# Interface substitutions in a minibinder against LptE

The target is the LPS-assembly lipoprotein LptE from Microbulbifer.

Target sequence: MKKILVRTLSALLAVSLISSCGWHLRGAPKNFPPGSELYITAEDPRSDIAEELTRLLRSGGIPMAETPALADYVLTIHKEEERRRTVAVNAKGRVAEYELITSALYSVADSNGRVLLNNAEADVYRALEWDDTETVSKGEEELLLREEMRRELISRIIDRLRRIDVSATLEERSY

Starting binder sequence: SRRRDRRFRRWIERAFRQIRRYVRQGRYDDAYRVLREIRRALKRNPFLRRYFIRYPEYYRLYYKYYRTYVRWQQQ

Here is the predicted structure of the unmutated complex.
């Protein structure tokens, strides 16, 4: 009985380890060779989007290179932008509604310098009702929306990355 | 070891100087071959790799010349 229990527990542990290692299909772009490493950088040195993308992708099981020299693919964030524009006014001519906009421009290239995505754009839009008599509370509401919009922007970049087809580059080189 | 680290530093600095010379001459394919040699060496040599990743300047230089080559290819 004890030998059967040890064998059963060992089999369960082995299955758990195998299941952990099966993540490559969920987080990797389509047709990435197994073990391909990604490096993410932003042209704006003050931006933290590249670090946030790196953390999220790493936690999702994507191999992340420590330096671009070790990367099989490099994602570069060229630009981030946050805008607010008036889309409605009330009967007194004061702002009644803003449209909040968050966008990023980015590219992906492989280790041979071949561009897989060139100046791709991600955009997130939200409506914000405005009231000039409650600007402190409406300003706090905007901050919360901006945090949610940033998470969605990052999610859209990750989703686009998953749809990259790298098979054409593999056909050109066997080396 | 300090002697091994000095050899790594010299090798890395020579490689980036060679890249810079090729770029100045407009020889972008030759510059990229040296970048590829750096990449290959880092994959083969874990001691060189650990030394290289310690210094953010090497990340910036590699990416700088990588980006230069990518832009040149798109023209």
């Amino acid at each position: 009985m004890k030998k059967i229990l040890v064998r059963t527990l060992s089999a369960l542990l082995a299955v758990s380890l195998i299941s952990s290692c099966g993540w490559h299909l969920r987080g990797a772009p389509k047709n990435f060779p197994p073990g391909s490493e990604l490096y993410i950088t932003a042209e704006d040195p003050r931006s933290d989007i590249a670090e946030e993308l790196t953390r999220l992708l790493r936690s999702g099981g994507i191999p992340m290179a420590e330096t671009p020299a070790l990367a099989d693919y490099v994602l570069t964030i060229h630009k981030e932008e946050e805008r607010r524009r008036t889309v409605a006014v009330n009967a007194k001519g004061r702002v009644a509604e803003y449209e909040l906009i968050t966008s990023a421009l980015y590219s992906v290239a492989d280790s041979n310098g071949r561009v897989l995505l060139n100046n791709a754009e991600a955009d997130v839009y939200r409506a914000l009702e405005w009231d000039d008599t409650e600007t402190v509370s409406k300003g706090e509401e905007e901050l919360l929306l901006r945090e949610e919009m940033r998470r969605e922007l990052i999610s859209r970049i990750i989703d686009r990355l998953r749809r990259i087809d790298v098979s054409a580059t593999l056909e050109e080189r066997s080396y | 070891s300090r002697r091994r680290d000095r050899r790594f530093r010299r090798w890395i600095e020579r490689a980036f100087r060679q890249i810079r010379r090729y770029v100045r001459q407009g020889r972008y394919d030759d510059a990229y071959r040296v970048l590829r040699e750096i990449r290959r060496a880092l994959k083969r040599n874990p001691f060189l790799r650990r030394y290289f990743i310690r210094y953010p300047e090497y990340y910036r230089l590699y990416y700088k010349y990588y980006r230069t080559y990518v832009r040149w290819q798109q023209q």

All structures and effects on binding described here are computed, not measured.

## The target's Glu66–Asp72 segment

The binder substitution I53L leaves computed binding about the same. Ile53, on binder helix 3, rests against target Glu66, and leucine keeps that contact while also reaching target Thr67. The two similarly sized hydrophobic side chains appear interchangeable, and the starting sequence remains the working design.

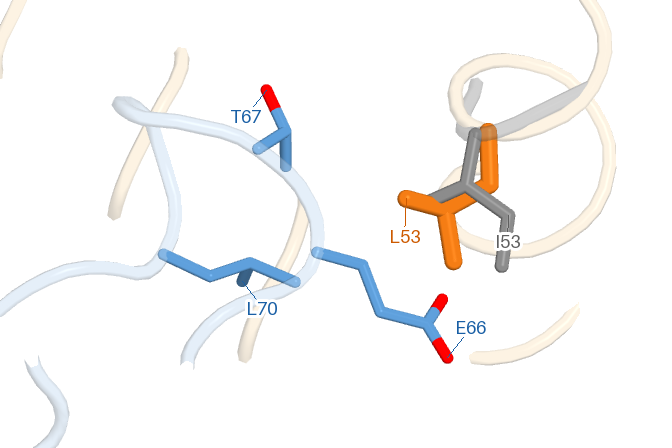
I53L near target Glu66, Thr67 and Leu70, with the old side chain in gray, the new one in orange and target residues in blue. Here and below, any dashes link polar atoms that lie close in one sampled model; a bond that most other predictions lack is treated as absent in the text.

I53A is predicted to diminish binding. The mutant cannot be placed reliably on the target, so its contacts are unknown, but alanine is probably too short to cover target Glu66. Ile53 stays.

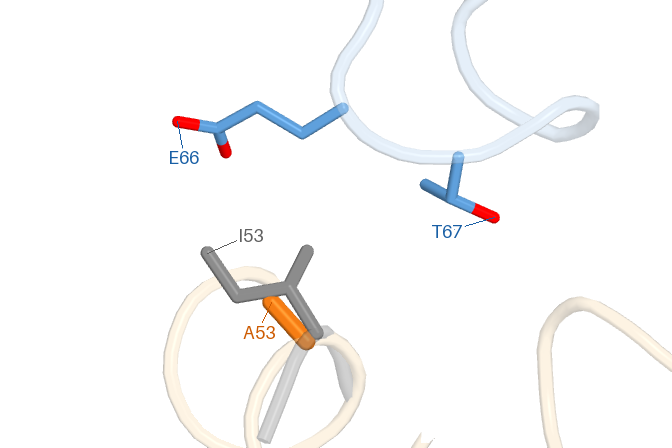
I53A, laid onto the working design's pose, beside target Glu66 and Thr67.

With R39Y, computed binding goes down. Arg39, on binder helix 2, forms a salt bridge with target Asp72 and hydrogen-bonds to the backbone of target Ala69 and Ala71. Tyrosine lacks the positive charge, which may be why the mutant has no dependable bound structure. Arginine is retained.

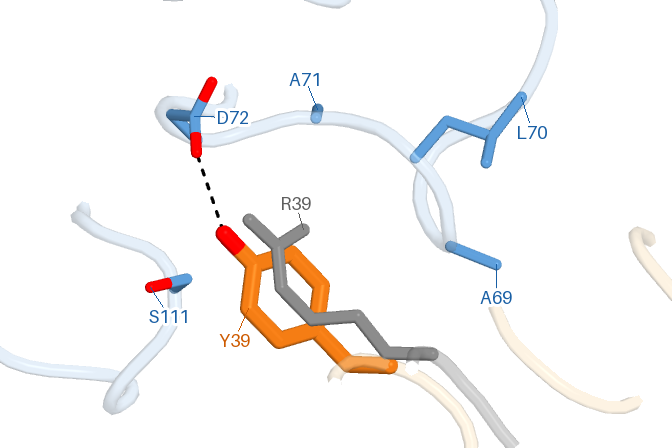
R39Y with target Ala69, Leu70, Ala71, Asp72 and Ser111.

I53N lowers predicted binding and is set aside. The mutant's position on the target is uncertain. Asparagine resembles leucine in shape but is polar, so the variants at this site together suggest that the contact with target Glu66 needs both bulk and nonpolar character.

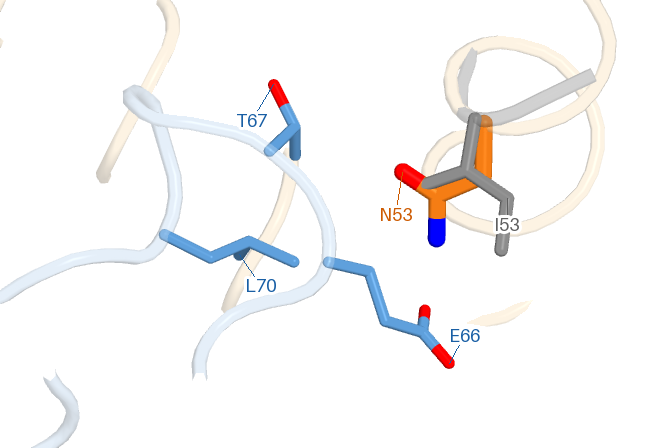
I53N, superimposed on the working design's pose, near target Glu66, Thr67 and Leu70.

K43I makes little difference to computed binding. Lys43, on binder helix 2, only grazes target Leu70 and Asp72, and isoleucine just brushes Leu70, consistent with a peripheral site. A new hydrogen bond from binder Arg36 to target Asn112 brings no evident benefit, and the working design is unchanged.

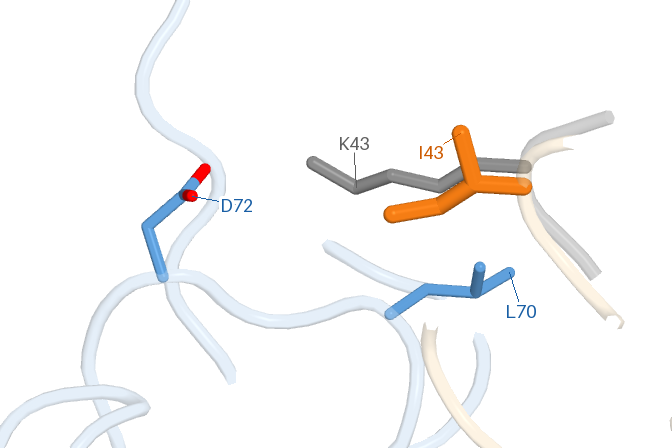
K43I beside target Leu70 and Asp72.

## The target's Ala109–Gly113 region and Pro68–Leu70 helix

Y66F is predicted to boost binding greatly. Tyr66, on binder helix 4, lies against target Val74 and hydrogen-bonds to the backbone of target Ala109 and Asp110. Phenylalanine gives up those bonds and fits against target Val74, Ala109, Ser111 and Gly113, so broader ring packing is a plausible cause. Binder Tyr32 also trades its hydrogen bond to the target Ser111 backbone for one to Asn112. This mutant becomes the working design.

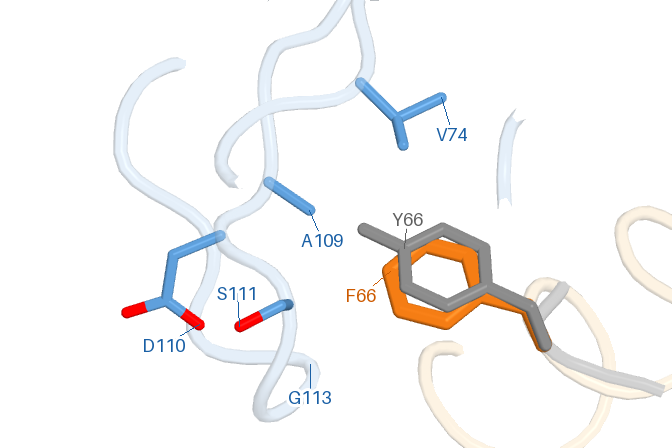
Y66F among target Val74, Ala109, Asp110, Ser111 and Gly113.

Computed binding goes down sharply with Y62T. The ring of Tyr62, on binder helix 4, covers target Pro68 and Ala69, whereas the mutant yields no trustworthy complex. Aromatic rings stack well on proline, and the short, branched threonine probably cannot fill that role. Tyr62 is kept.

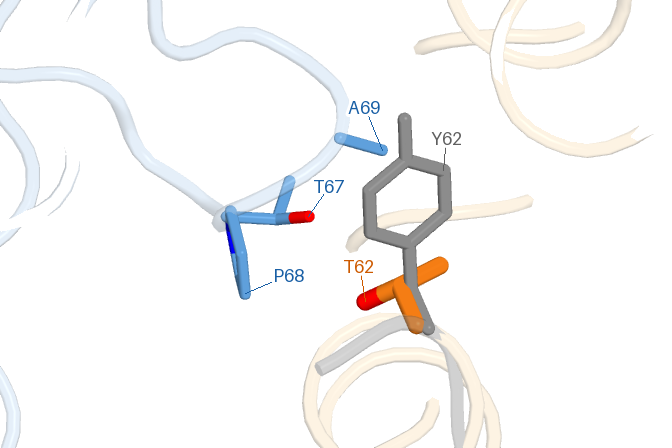
Y62T facing target Thr67, Pro68 and Ala69.

The double mutant K43Y+F66Y is predicted to diminish binding greatly and is not carried forward. Where lysine made only marginal contact, binder Tyr43 meets target Leu70 and Tyr175 and hydrogen-bonds to the Leu70 backbone. Binder Tyr66 regains its backbone hydrogen bonds but loses the packing against target Ala109, Ser111 and Gly113. Among other shifts, binder Arg40 reaches target Tyr175 and binder Ile53 leaves target Glu66. The reversion at position 66 may contribute, although this mutant cannot separate the two substitutions.

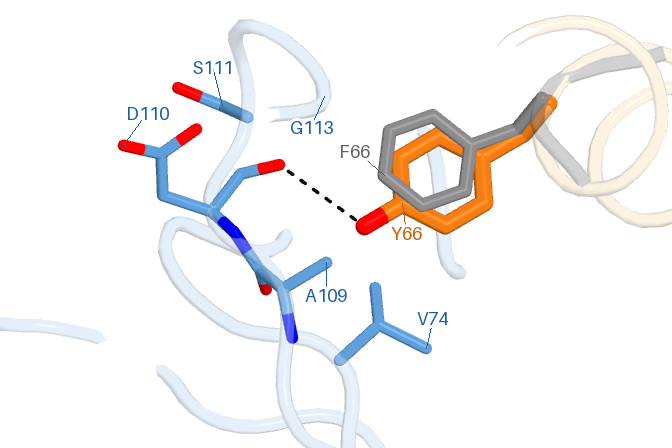
F66Y, from K43Y+F66Y, with target Val74, Ala109, Asp110, Ser111 and Gly113.

With Y32M, computed binding goes up, and the substitution joins the working design. On binder helix 2, methionine keeps tyrosine's contact with target Asn112 without the hydrogen bond. Binder Arg39 gains contact with target Ser111, while binder Tyr63 loses its packing against target Thr76. A flexible side chain may suit this loop, but the contacts do not clearly explain the gain.

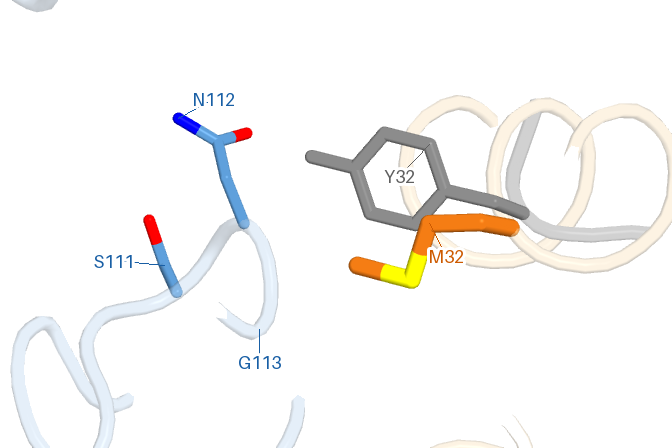
Y32M beside target Ser111, Asn112 and Gly113.

Y62V causes a large drop in predicted binding and is discarded. No reliable binding mode emerges. Valine is nonpolar yet fares like threonine, suggesting that target Pro68 and Ala69 call for the reach or flat face of a ring beyond hydrophobicity alone.

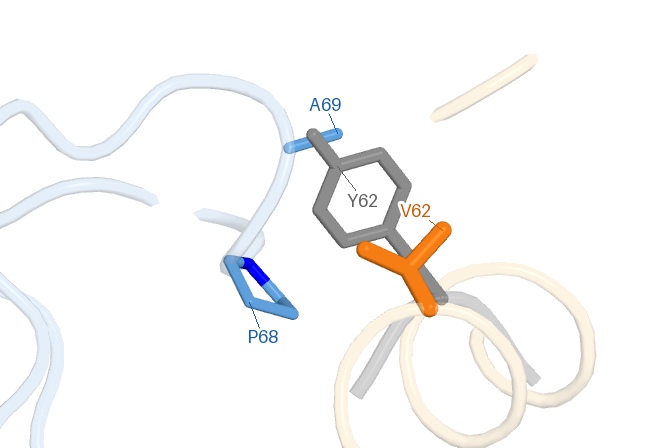
Y62V, laid onto the working design's pose, opposite target Pro68 and Ala69.

## Around target Asp72

R39K is predicted to diminish binding substantially. Lysine hydrogen-bonds to the backbone of target Ala69, Leo70 and Ala71 and still touches target Ser111, but the salt bridge to target Asp72 disappears. Positive charge alone seems insufficient, perhaps because arginine's broad guanidinium group can engage the backbone and the carboxylate at once. The working design keeps Arg39.

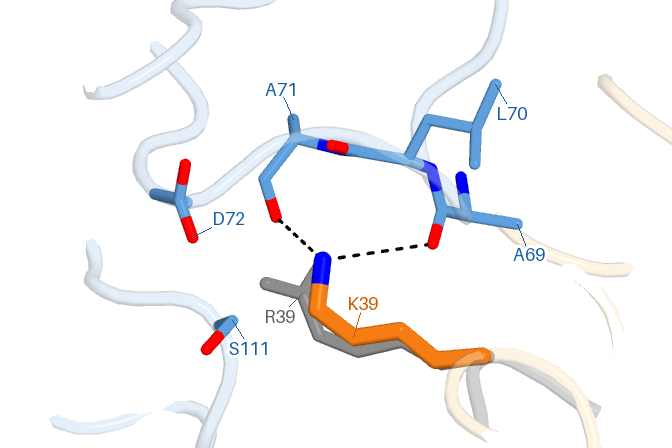
R39K with target Ala69, Leu70, Ala71, Asp72 and Ser111.

For R39M+Y62F, computed binding falls steeply, and neither substitution is adopted. The mutant has no well-defined position on the target. Methionine cannot supply arginine's salt bridge, which would fit the other results at binder position 39, but the effect of Y62F alone is unknown.

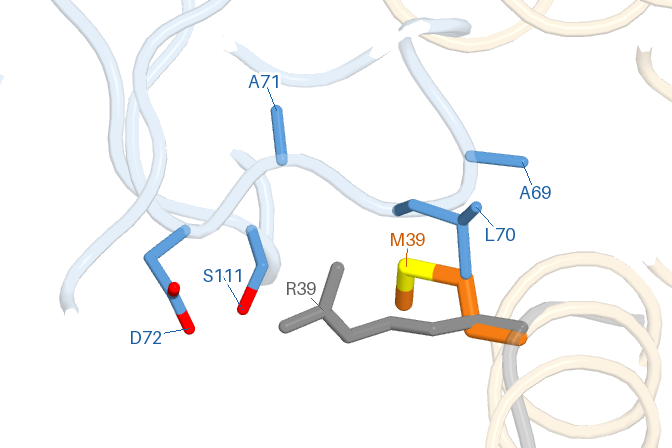
R39M, from R39M+Y62F laid onto the working design's pose, near target Ala69, Ala71, Asp72 and Ser111.

## Target strands and loops along binder helix 4

V70Y sends computed binding far down. Binder Val70 sits against target Gly113, whereas tyrosine extends to target His78, Ser107 and Val115 and hydrogen-bonds to Ser107. These added contacts do not account for the loss, though the larger ring may disturb a close fit at the glycine. Valine stays.

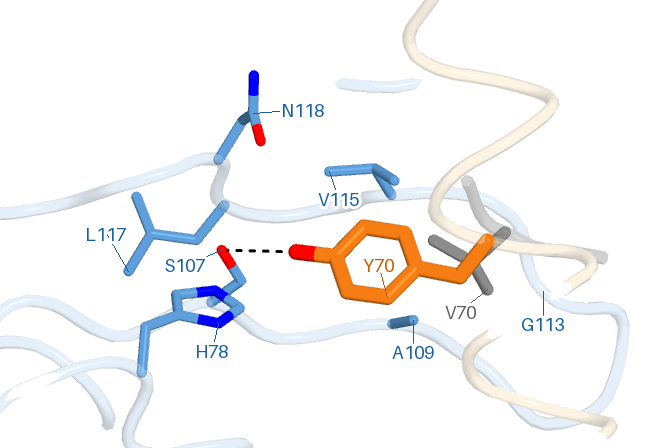
V70Y among target His78, Ser107, Gly113 and Val115.

R36Q+Y59G is predicted to boost binding, and both substitutions enter the working design. On binder helix 2, Arg36 only skims target Asn112, while Gln36 hydrogen-bonds to the target Ser111 backbone. On helix 4, Tyr59 lies across target Glu66, Thr67 and Pro68, while glycine keeps only faint contact with the latter two. Binder Arg39 adds a hydrogen bond to the target Leu70 backbone, and binder Ile53 and Tyr63 reach target Thr67 and Pro68, respectively. The new glutamine bond or the room freed by glycine could help, but neither substitution can be credited alone.

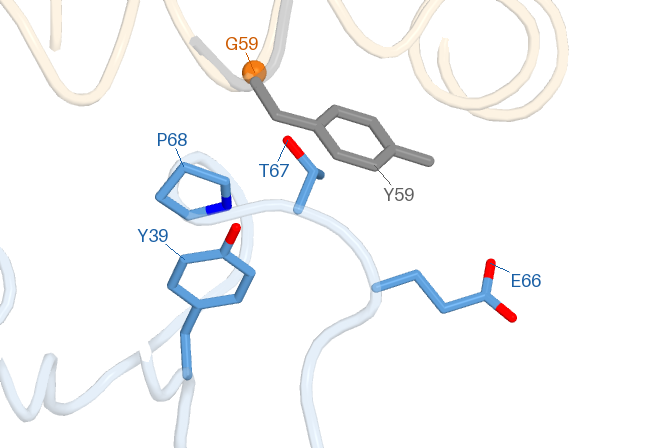
Y59G, from R36Q+Y59G, with target Tyr39, Glu66, Thr67 and Pro68.

In this background, F66Y leaves predicted binding essentially unchanged, so Phe66 remains. Tyrosine again hydrogen-bonds to the backbone of target Ala109 and Asp110, but now preserves the packing against target Ser111 and Gly113 as well as Val74. Binder Gln36 also gains a hydrogen bond to target Asn112. The hydroxyl thus appears costly only in backgrounds where the ring loses contact with that loop.

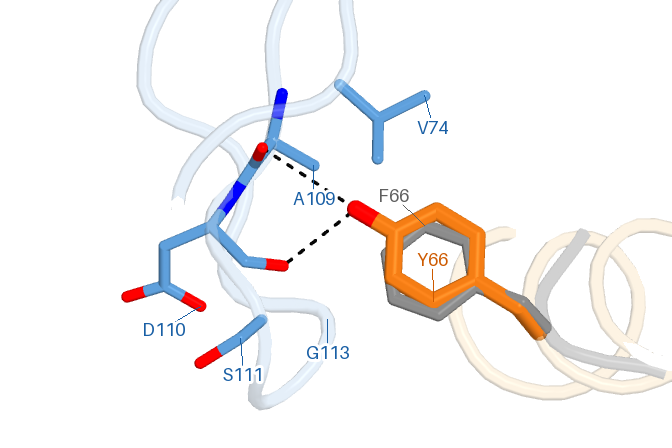
F66Y beside target Val74, Ala109, Asp110, Ser111 and Gly113.

## The whole interface

The best design in the series is Y32M+R36Q+Y59G+Y66F. Its computed binding is far above that of the starting design, and its interface is predicted with confidence.

Final binder sequence: SRRRDRRFRRWIERAFRQIRRYVRQGRYDDAMRVLQEIRRALKRNPFLRRYFIRYPEYGRLYYKYFRTYVRWQQQ

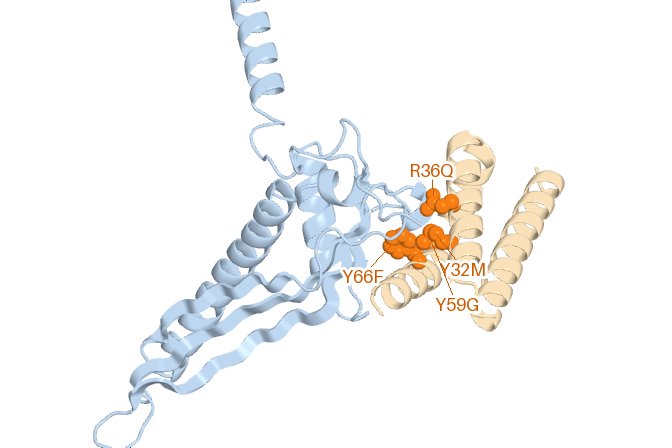
The final complex, with the target in pale blue, the binder in pale orange and side chains that differ from the start as orange spheres.

The predictions favor arginine at binder position 39, linking target Asp72 and the neighboring backbone, and tyrosine at 62 over target Pro68 and Ala69. Position 53 suits isoleucine or leucine against target Glu66. Position 66 suits a ring that spans target Val74 and the Ser111–Gly113 loop, which phenylalanine does more consistently than tyrosine. Along that loop, the favored binder residues are Met32, a compact Val70 and Gln36, the last tested only together with Gly59.

The predictions argue against replacing binder Arg39, even with lysine, and against threonine or valine at 62, alanine or asparagine at 53, and tyrosine at 70. Added contacts or hydrogen bonds do not by themselves raise computed binding to this target.